# Designing a minibinder for an HxlR family regulator

The target is an HxlR family transcriptional regulator from Actinomycetes: MDTDQVRGRWDATKGACPTRQVLGRIGDTWTMLVISTLEKHGTLRHGRLTSIIEGITQKMLTQTLRHLERDGIVQRDVVPTVPVTVSYTLTPLGLSLAAAVATMRTWAYDHMDEIATARDEYDAKL

The starting binder has 66 residues: SPSEEMAKRVIAKSKELLKDMPKRMGENVFAAVKEEAEKAGKKGDDEELIRIYNFARNSAENARDQ

Here is the predicted structure of the unmutated complex.
Amino acid sequence: MDTDQVRGRWDATKGACPTRQVLGRIGDTWTMLVISTLEKHGTLRHGRLTSIIEGITQKMLTQTLRHLERDGIVQRDVVPTVPVTVSYTLTPLGLSLAAAVATMRTWAYDHMDEIATARDEYDAKL
Amino acid sequence: SPSEEMAKRVIAKSKELLKDMPKRMGENVFAAVKEEAEKAGKKGDDEELIRIYNFARNSAENARDQ
């Protein structure tokens, strides 16, 4: 299947388009934070992810990692240590997605003063 | 191009950094590094190349420490 042909199949404005699920996952705060954390810190264990991402519960992190593993974005590795170590790593697809997330994050950092000003003006309405 | 040359250096240095990881994990990290560094080099995206190198280095360090 030609990759250009695959690009021509998708229209996220259609309710049945499968790309809506991917776009919705990218918009999820916990998903973006897990992807960004794995890009920045590299391979990590579950406990390290929980300690780095303030406010995430173990249950939410496990669910997020499971979804990312199912989508091929994160790879779970079992290392034969004693006791056994489980680590999580971005796949090539995941690292590619992390680059897109980084672009969005940079845009946000570059525009926070403008956004804050707009919020203050809205909130000060008479 | 200079960015494509930088990508080759990132890939080579990452391969050395990742040699000490458990074999399967090291192979997986290197695959991600190689593929994404080649793309970033062609695009001239030096900032992404730096992020990819840090990803490789930190993966190797974290695997040793855990």

The site combines a largely nonpolar patch (target L90, P92, L95, A99) with polar borders (target E39 to R45 and Q75 to D77). The binder meets it mainly through helices 2 and 3. Residues belong to the binder unless marked as the target's.

All structures and binding effects here are computed, not measured. Each design is compared with the current lead, initially the starting binder, and its substitutions carry forward only if it takes the lead.

## The face opposite target L95

Problem 1. What does E36Q/E48F do?

Solution. Predicted affinity decreases sharply. E36 lies against target L95 and S96, while E48 touches target A99 near the like-charged target E39. The variant has no reliable pose, and neither substitution can be blamed alone.

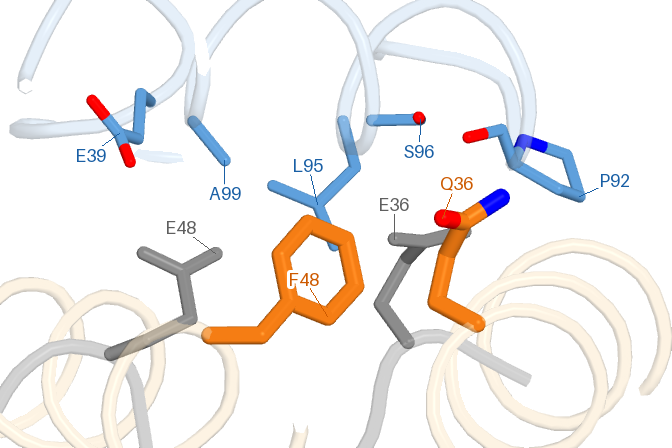
E36Q/E48F overlaid on the lead's pose near target E39, L95 and A99, with old side chains gray, new ones orange and target residues blue. Each close-up shows one of several predicted models, with close polar atoms joined by dashes; only those that persist from model to model count as bonds in the text.

Problem 2. How does M21N/F55R fare?

Solution. Predicted affinity decreases greatly, leaving the pose uncertain. Loop residue M21 only grazes target T43, but F55 nestles among target E39, G42, L90 and L95. Putting a charge beside those leucines is a plausible cost.

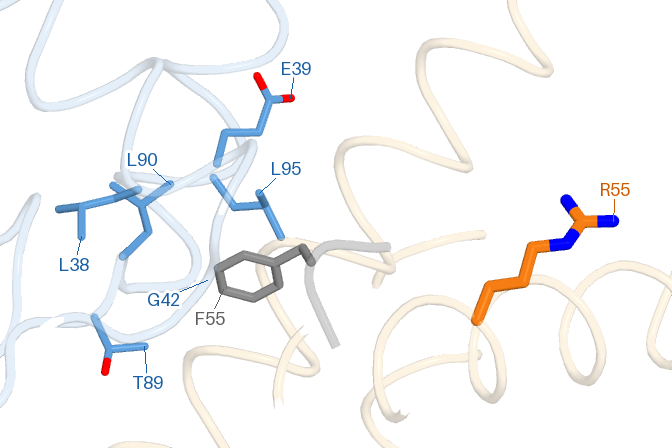
F55R overlaid on the lead's pose beside target E39, G42, L90 and L95.

Problem 3. What follows from I52Q in helix 3?

Solution. There is a large decrease in predicted affinity, with no dependable pose. I52 hardly reaches target L95, so contacts explain little. It may support packing between the binder's helices.

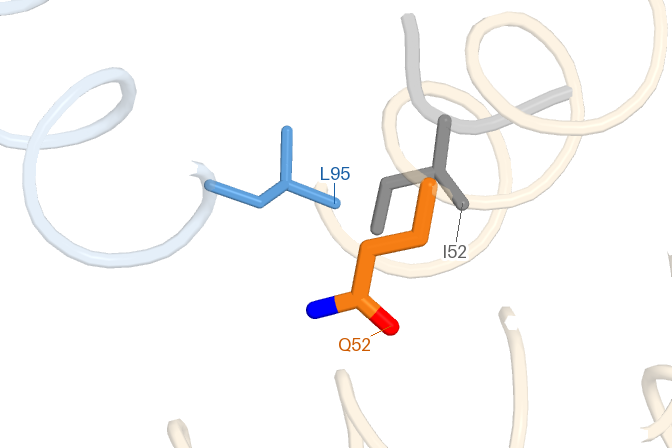
I52Q beside target L95.

Problem 4. What about A31W/A32Q in helix 2?

Solution. Predicted affinity decreases steeply, and the binder cannot be placed with confidence. A31 brushes target P92 and A32 rests on it, so larger side chains may crowd the proline.

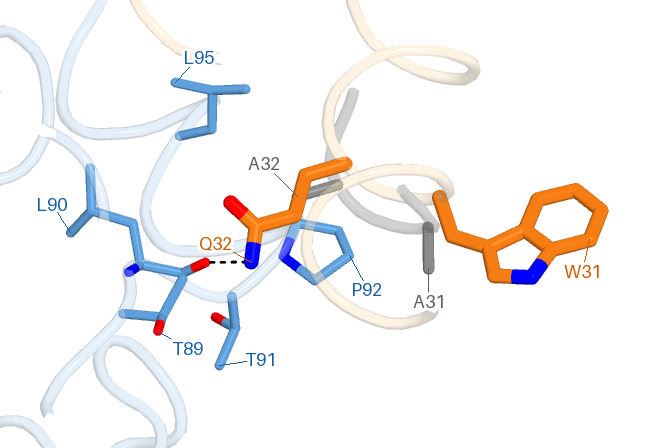
A31W/A32Q near target T91, P92 and L95.

## Helix 3 near target E39

Problem 5. How does R51L compare?

Solution. Predicted affinity decreases. The new pose is unresolved, but leucine cannot keep R51's salt bridge to target E39, which likely accounts for the loss.

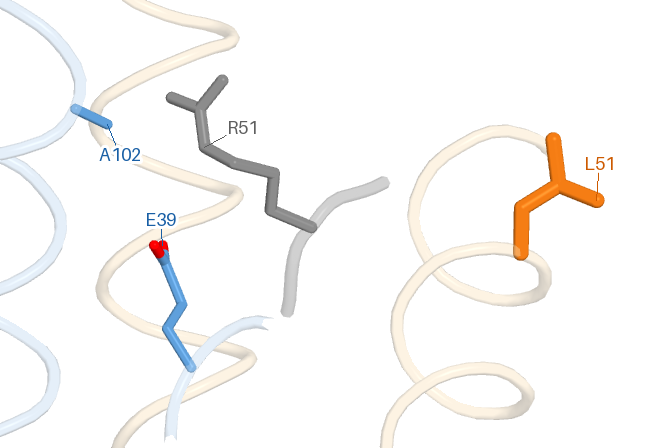
R51L overlaid on the lead's pose near target E39 and A102.

Problem 6. What does E48M do?

Solution. Predicted affinity is essentially unchanged, so the lead stays. Methionine removes the like charge near target E39 and touches target L95 as well as A99. Gains and losses elsewhere may cancel, including a lost hydrogen bond from S59 to the target T43 backbone.

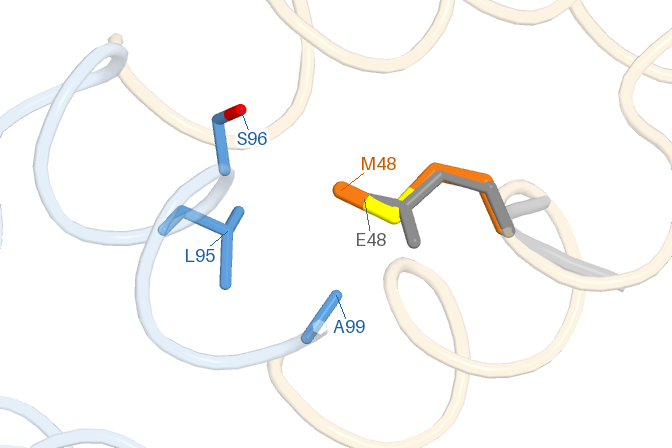
E48M near target L95, S96 and A99, with the old binder overlaid on the new pose.

Problem 7. How does E35D/I52W fare?

Solution. Predicted affinity decreases, and no clear pose emerges. E35 and I52 only skim target P92 and L95, respectively, so their contacts leave the result unexplained.

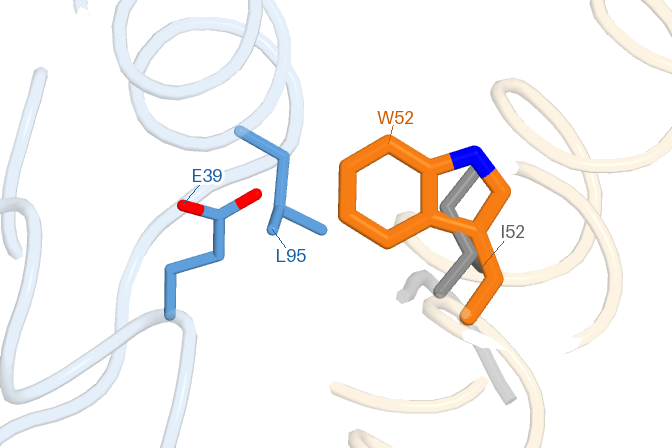
I52W near target E39 and L95.

## The middle of helix 2

Problem 8. What happens with E36L?

Solution. The substitution decreases predicted affinity and leaves the pose in doubt. Leucine might seem suited to target L95, but E36 also meets the polar target S96, where glutamate's reach and charge may fit better.

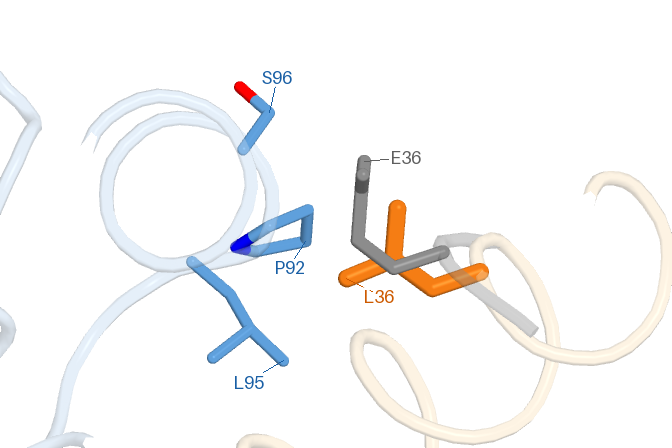
E36L beside target P92, L95 and S96.

Problem 9. And with V33L?

Solution. Predicted affinity decreases, without a trustworthy pose. V33 makes only glancing contact with target L95, and perhaps an extra carbon disturbs the local packing.

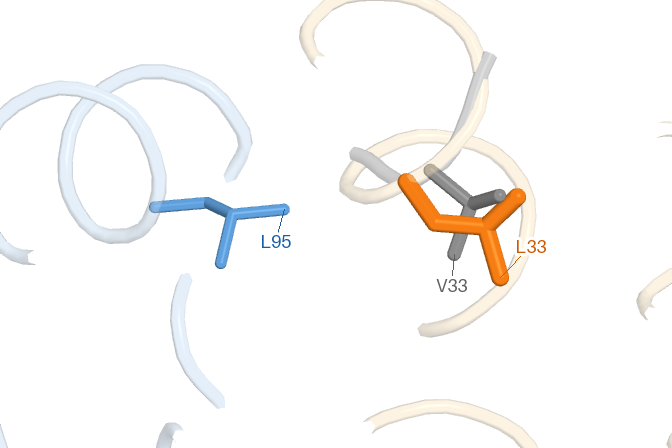
V33L beside target L95.

## The borders and centre of the site

Problem 10. What does E48Y/N62D do in helix 3?

Solution. A large decrease in predicted affinity follows, with no settled pose. N62 hydrogen-bonds to the backbone of target H41 and T43, and aspartate lacks its side-chain donor. Tyrosine's effect near target E39 and A99 cannot be separated from this.

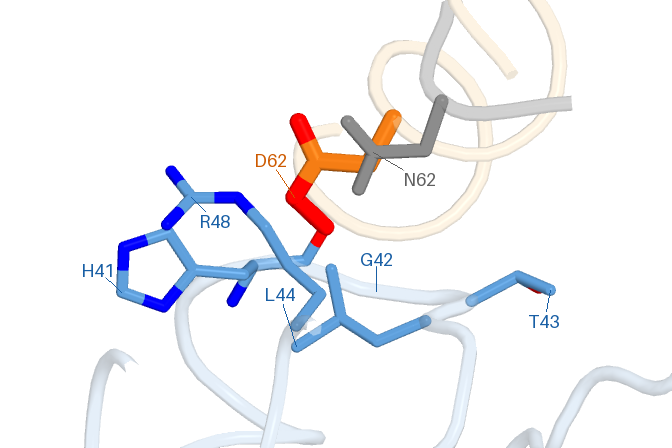
N62D beside target H41, G42 and T43.

Problem 11. How does R24Q/E35I in helix 2 compare?

Solution. Predicted affinity increases, and this design becomes the current lead. Neither residue at 24 holds a steady contact. I35 sits against target P92, which glutamate only brushed, and R51 gains contact with target A102. Nonpolar packing on the proline ring is a likely contributor, though it is not tested alone.

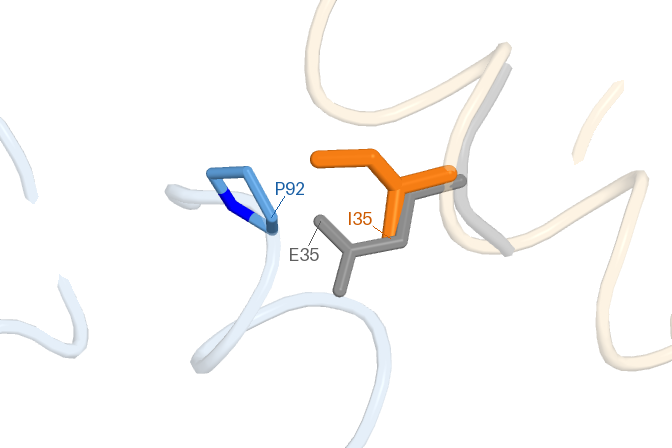
E35I beside target P92.

Problem 12. What follows from E36D/R51Y?

Solution. Predicted affinity decreases sharply, and the pose is unreliable. Aspartate shortens the side chain lying on target L95 and S96, while tyrosine gives up the salt bridge to target E39. Either could matter.

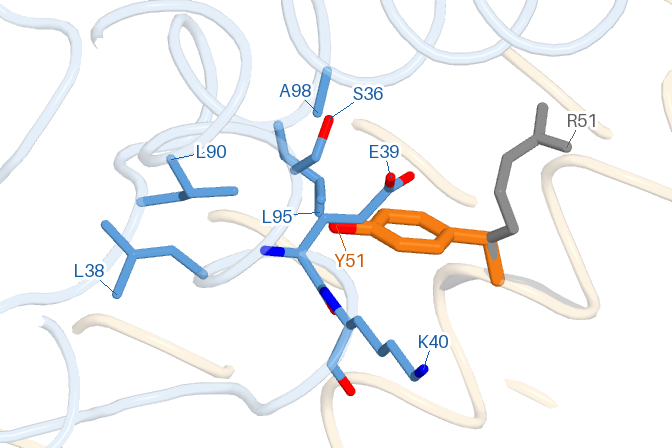
R51Y overlaid on the lead's pose near target E39, K40 and L95.

Problem 13. What about N28A/F55Y?

Solution. The pair greatly decreases predicted affinity and yields no convincing pose. Alanine cannot make N28's hydrogen bonds to target Q75 and D77, and tyrosine brings a hydroxyl toward target L90 and L95. Their separate costs are unknown.

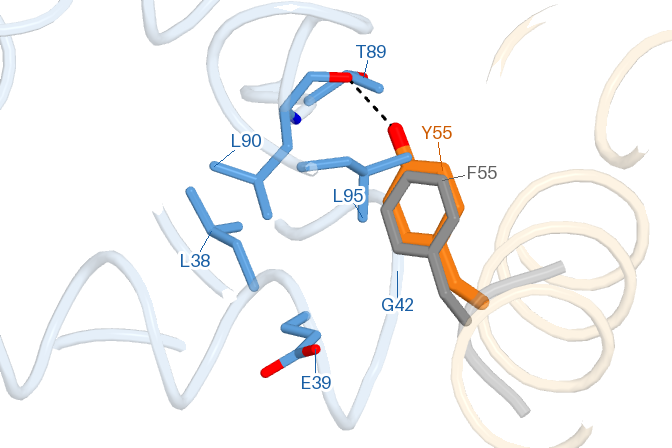
F55Y among target E39, G42, L90 and L95.

## The start of helix 3

Problem 14. What does E48W do?

Solution. Predicted affinity increases, making this the current lead. Where glutamate touched target A99 and faced a like charge, tryptophan spreads across target E39, L95, A98 and A99. Methionine also removed the charge, without benefit, so the broad ring probably matters. Elsewhere, R51 leaves target A102 and approaches the positive target R105.

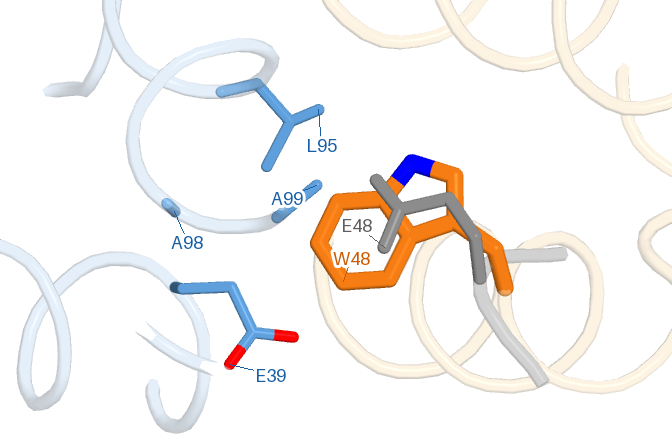
E48W against target E39, L95, A98 and A99.

Problem 15. How does I35E/W48F fare?

Solution. Predicted affinity decreases steeply, with an indeterminate pose. The pair removes isoleucine from target P92 and shrinks the ring over target L95, A98 and A99, possibly weakening both contacts.

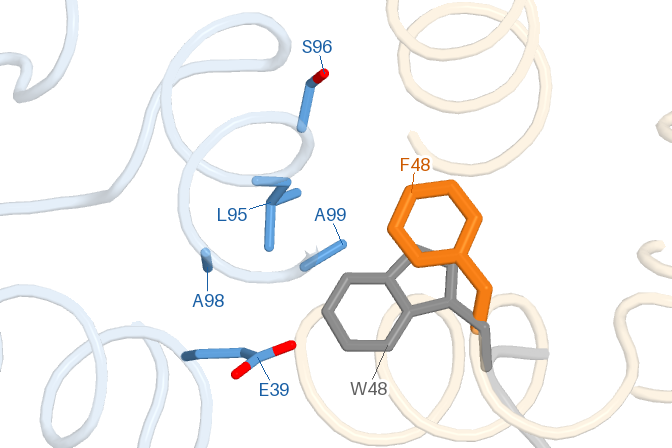
W48F near target E39, L95, A98 and A99.

Problem 16. What happens with I52K?

Solution. There is a large decrease in predicted affinity and no credible pose. I52 still scarcely touches target L95. As with glutamine, a polar side chain may disrupt the binder's own packing.

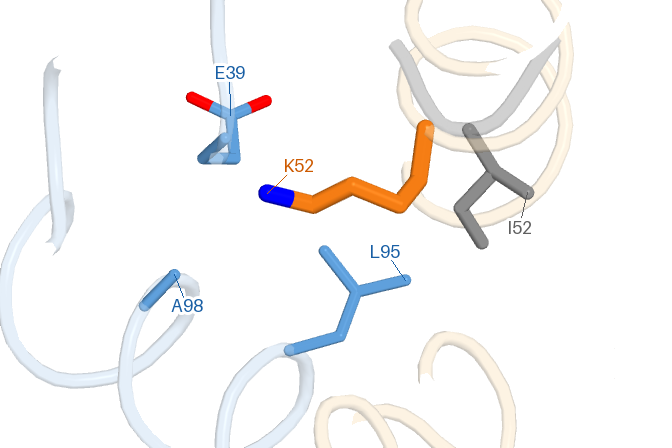
I52K overlaid on the lead's pose near target E39, L95 and A98.

## Along helix 2

Problem 17. How does A32V compare?

Solution. Predicted affinity decreases greatly. Valine keeps alanine's contacts with target P92 and L95 and adds target T91. However, V29, F55 and S59 lose contact with target T89, L38 and T43, respectively, suggesting that the extra bulk displaces the binder.

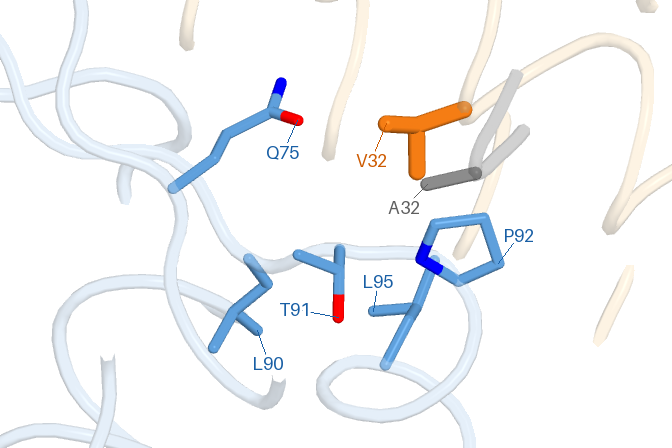
A32V beside target T91, P92 and L95.

Problem 18. What does Q24R/G41A do?

Solution. Predicted affinity increases greatly, and this design takes the lead. Q24 only grazed target D77, whereas R24 forms a salt bridge with it, lies against target Q75 and hydrogen-bonds to the target R76 backbone. N28 trades its bond to target D77 for one to the target L90 backbone.

A41 makes no steady target contact but may stabilize the helix. Neither substitution is isolated, and R24 had no steady contact in the starting binder, so its role seems to depend on context.

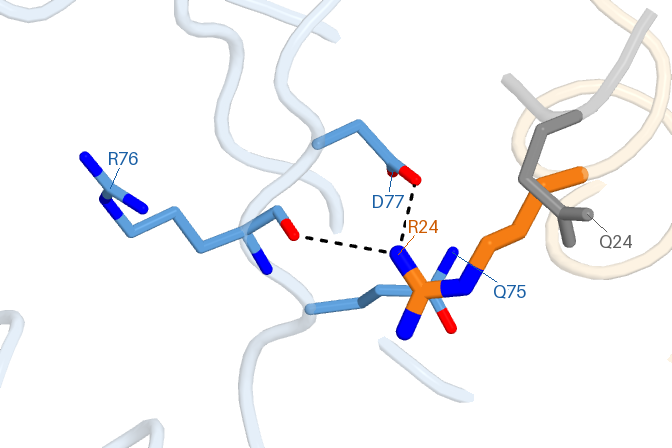
Q24R beside target Q75, R76 and D77.

## What this target wants

Design 18 is the best overall, with a confidently modelled interface and far higher predicted affinity than the start. It carries E35I/G41A/E48W, with R24 restored: SPSEEMAKRVIAKSKELLKDMPKRMGENVFAAVKIEAEKAAKKGDDEWLIRIYNFARNSAENARDQ

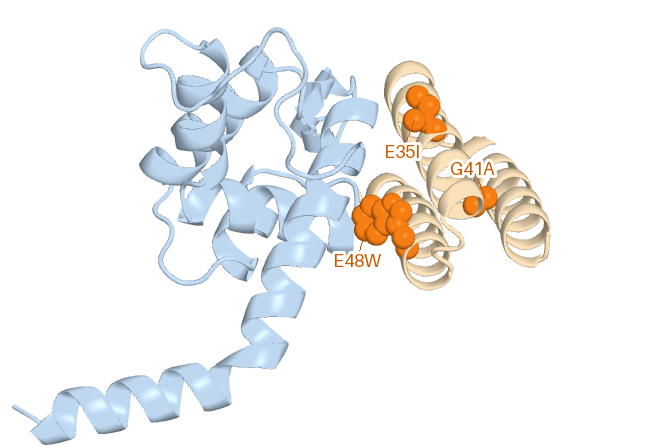
The final complex, with the target pale blue, the binder pale orange and side chains that differ from the start as orange spheres.

On the nonpolar patch, the predictions favor tryptophan at 48 over target L95, A98 and A99, phenylalanine at 55 against target L90 and L95, and isoleucine at 35 with a small alanine at 32 on target P92. Around it, they favor R24 paired with target D77, R51 paired with target E39, and E36 beside target S96. N28, N58, S59 and N62 supply hydrogen bonds to the target's backbone.

The predictions argue against extra bulk at 32 or 33, polar residues at 52, and leucine at 36 or 51. Replacements at 28, 55 and 62 also fare poorly, but appear only in pairs, so that caution is less certain.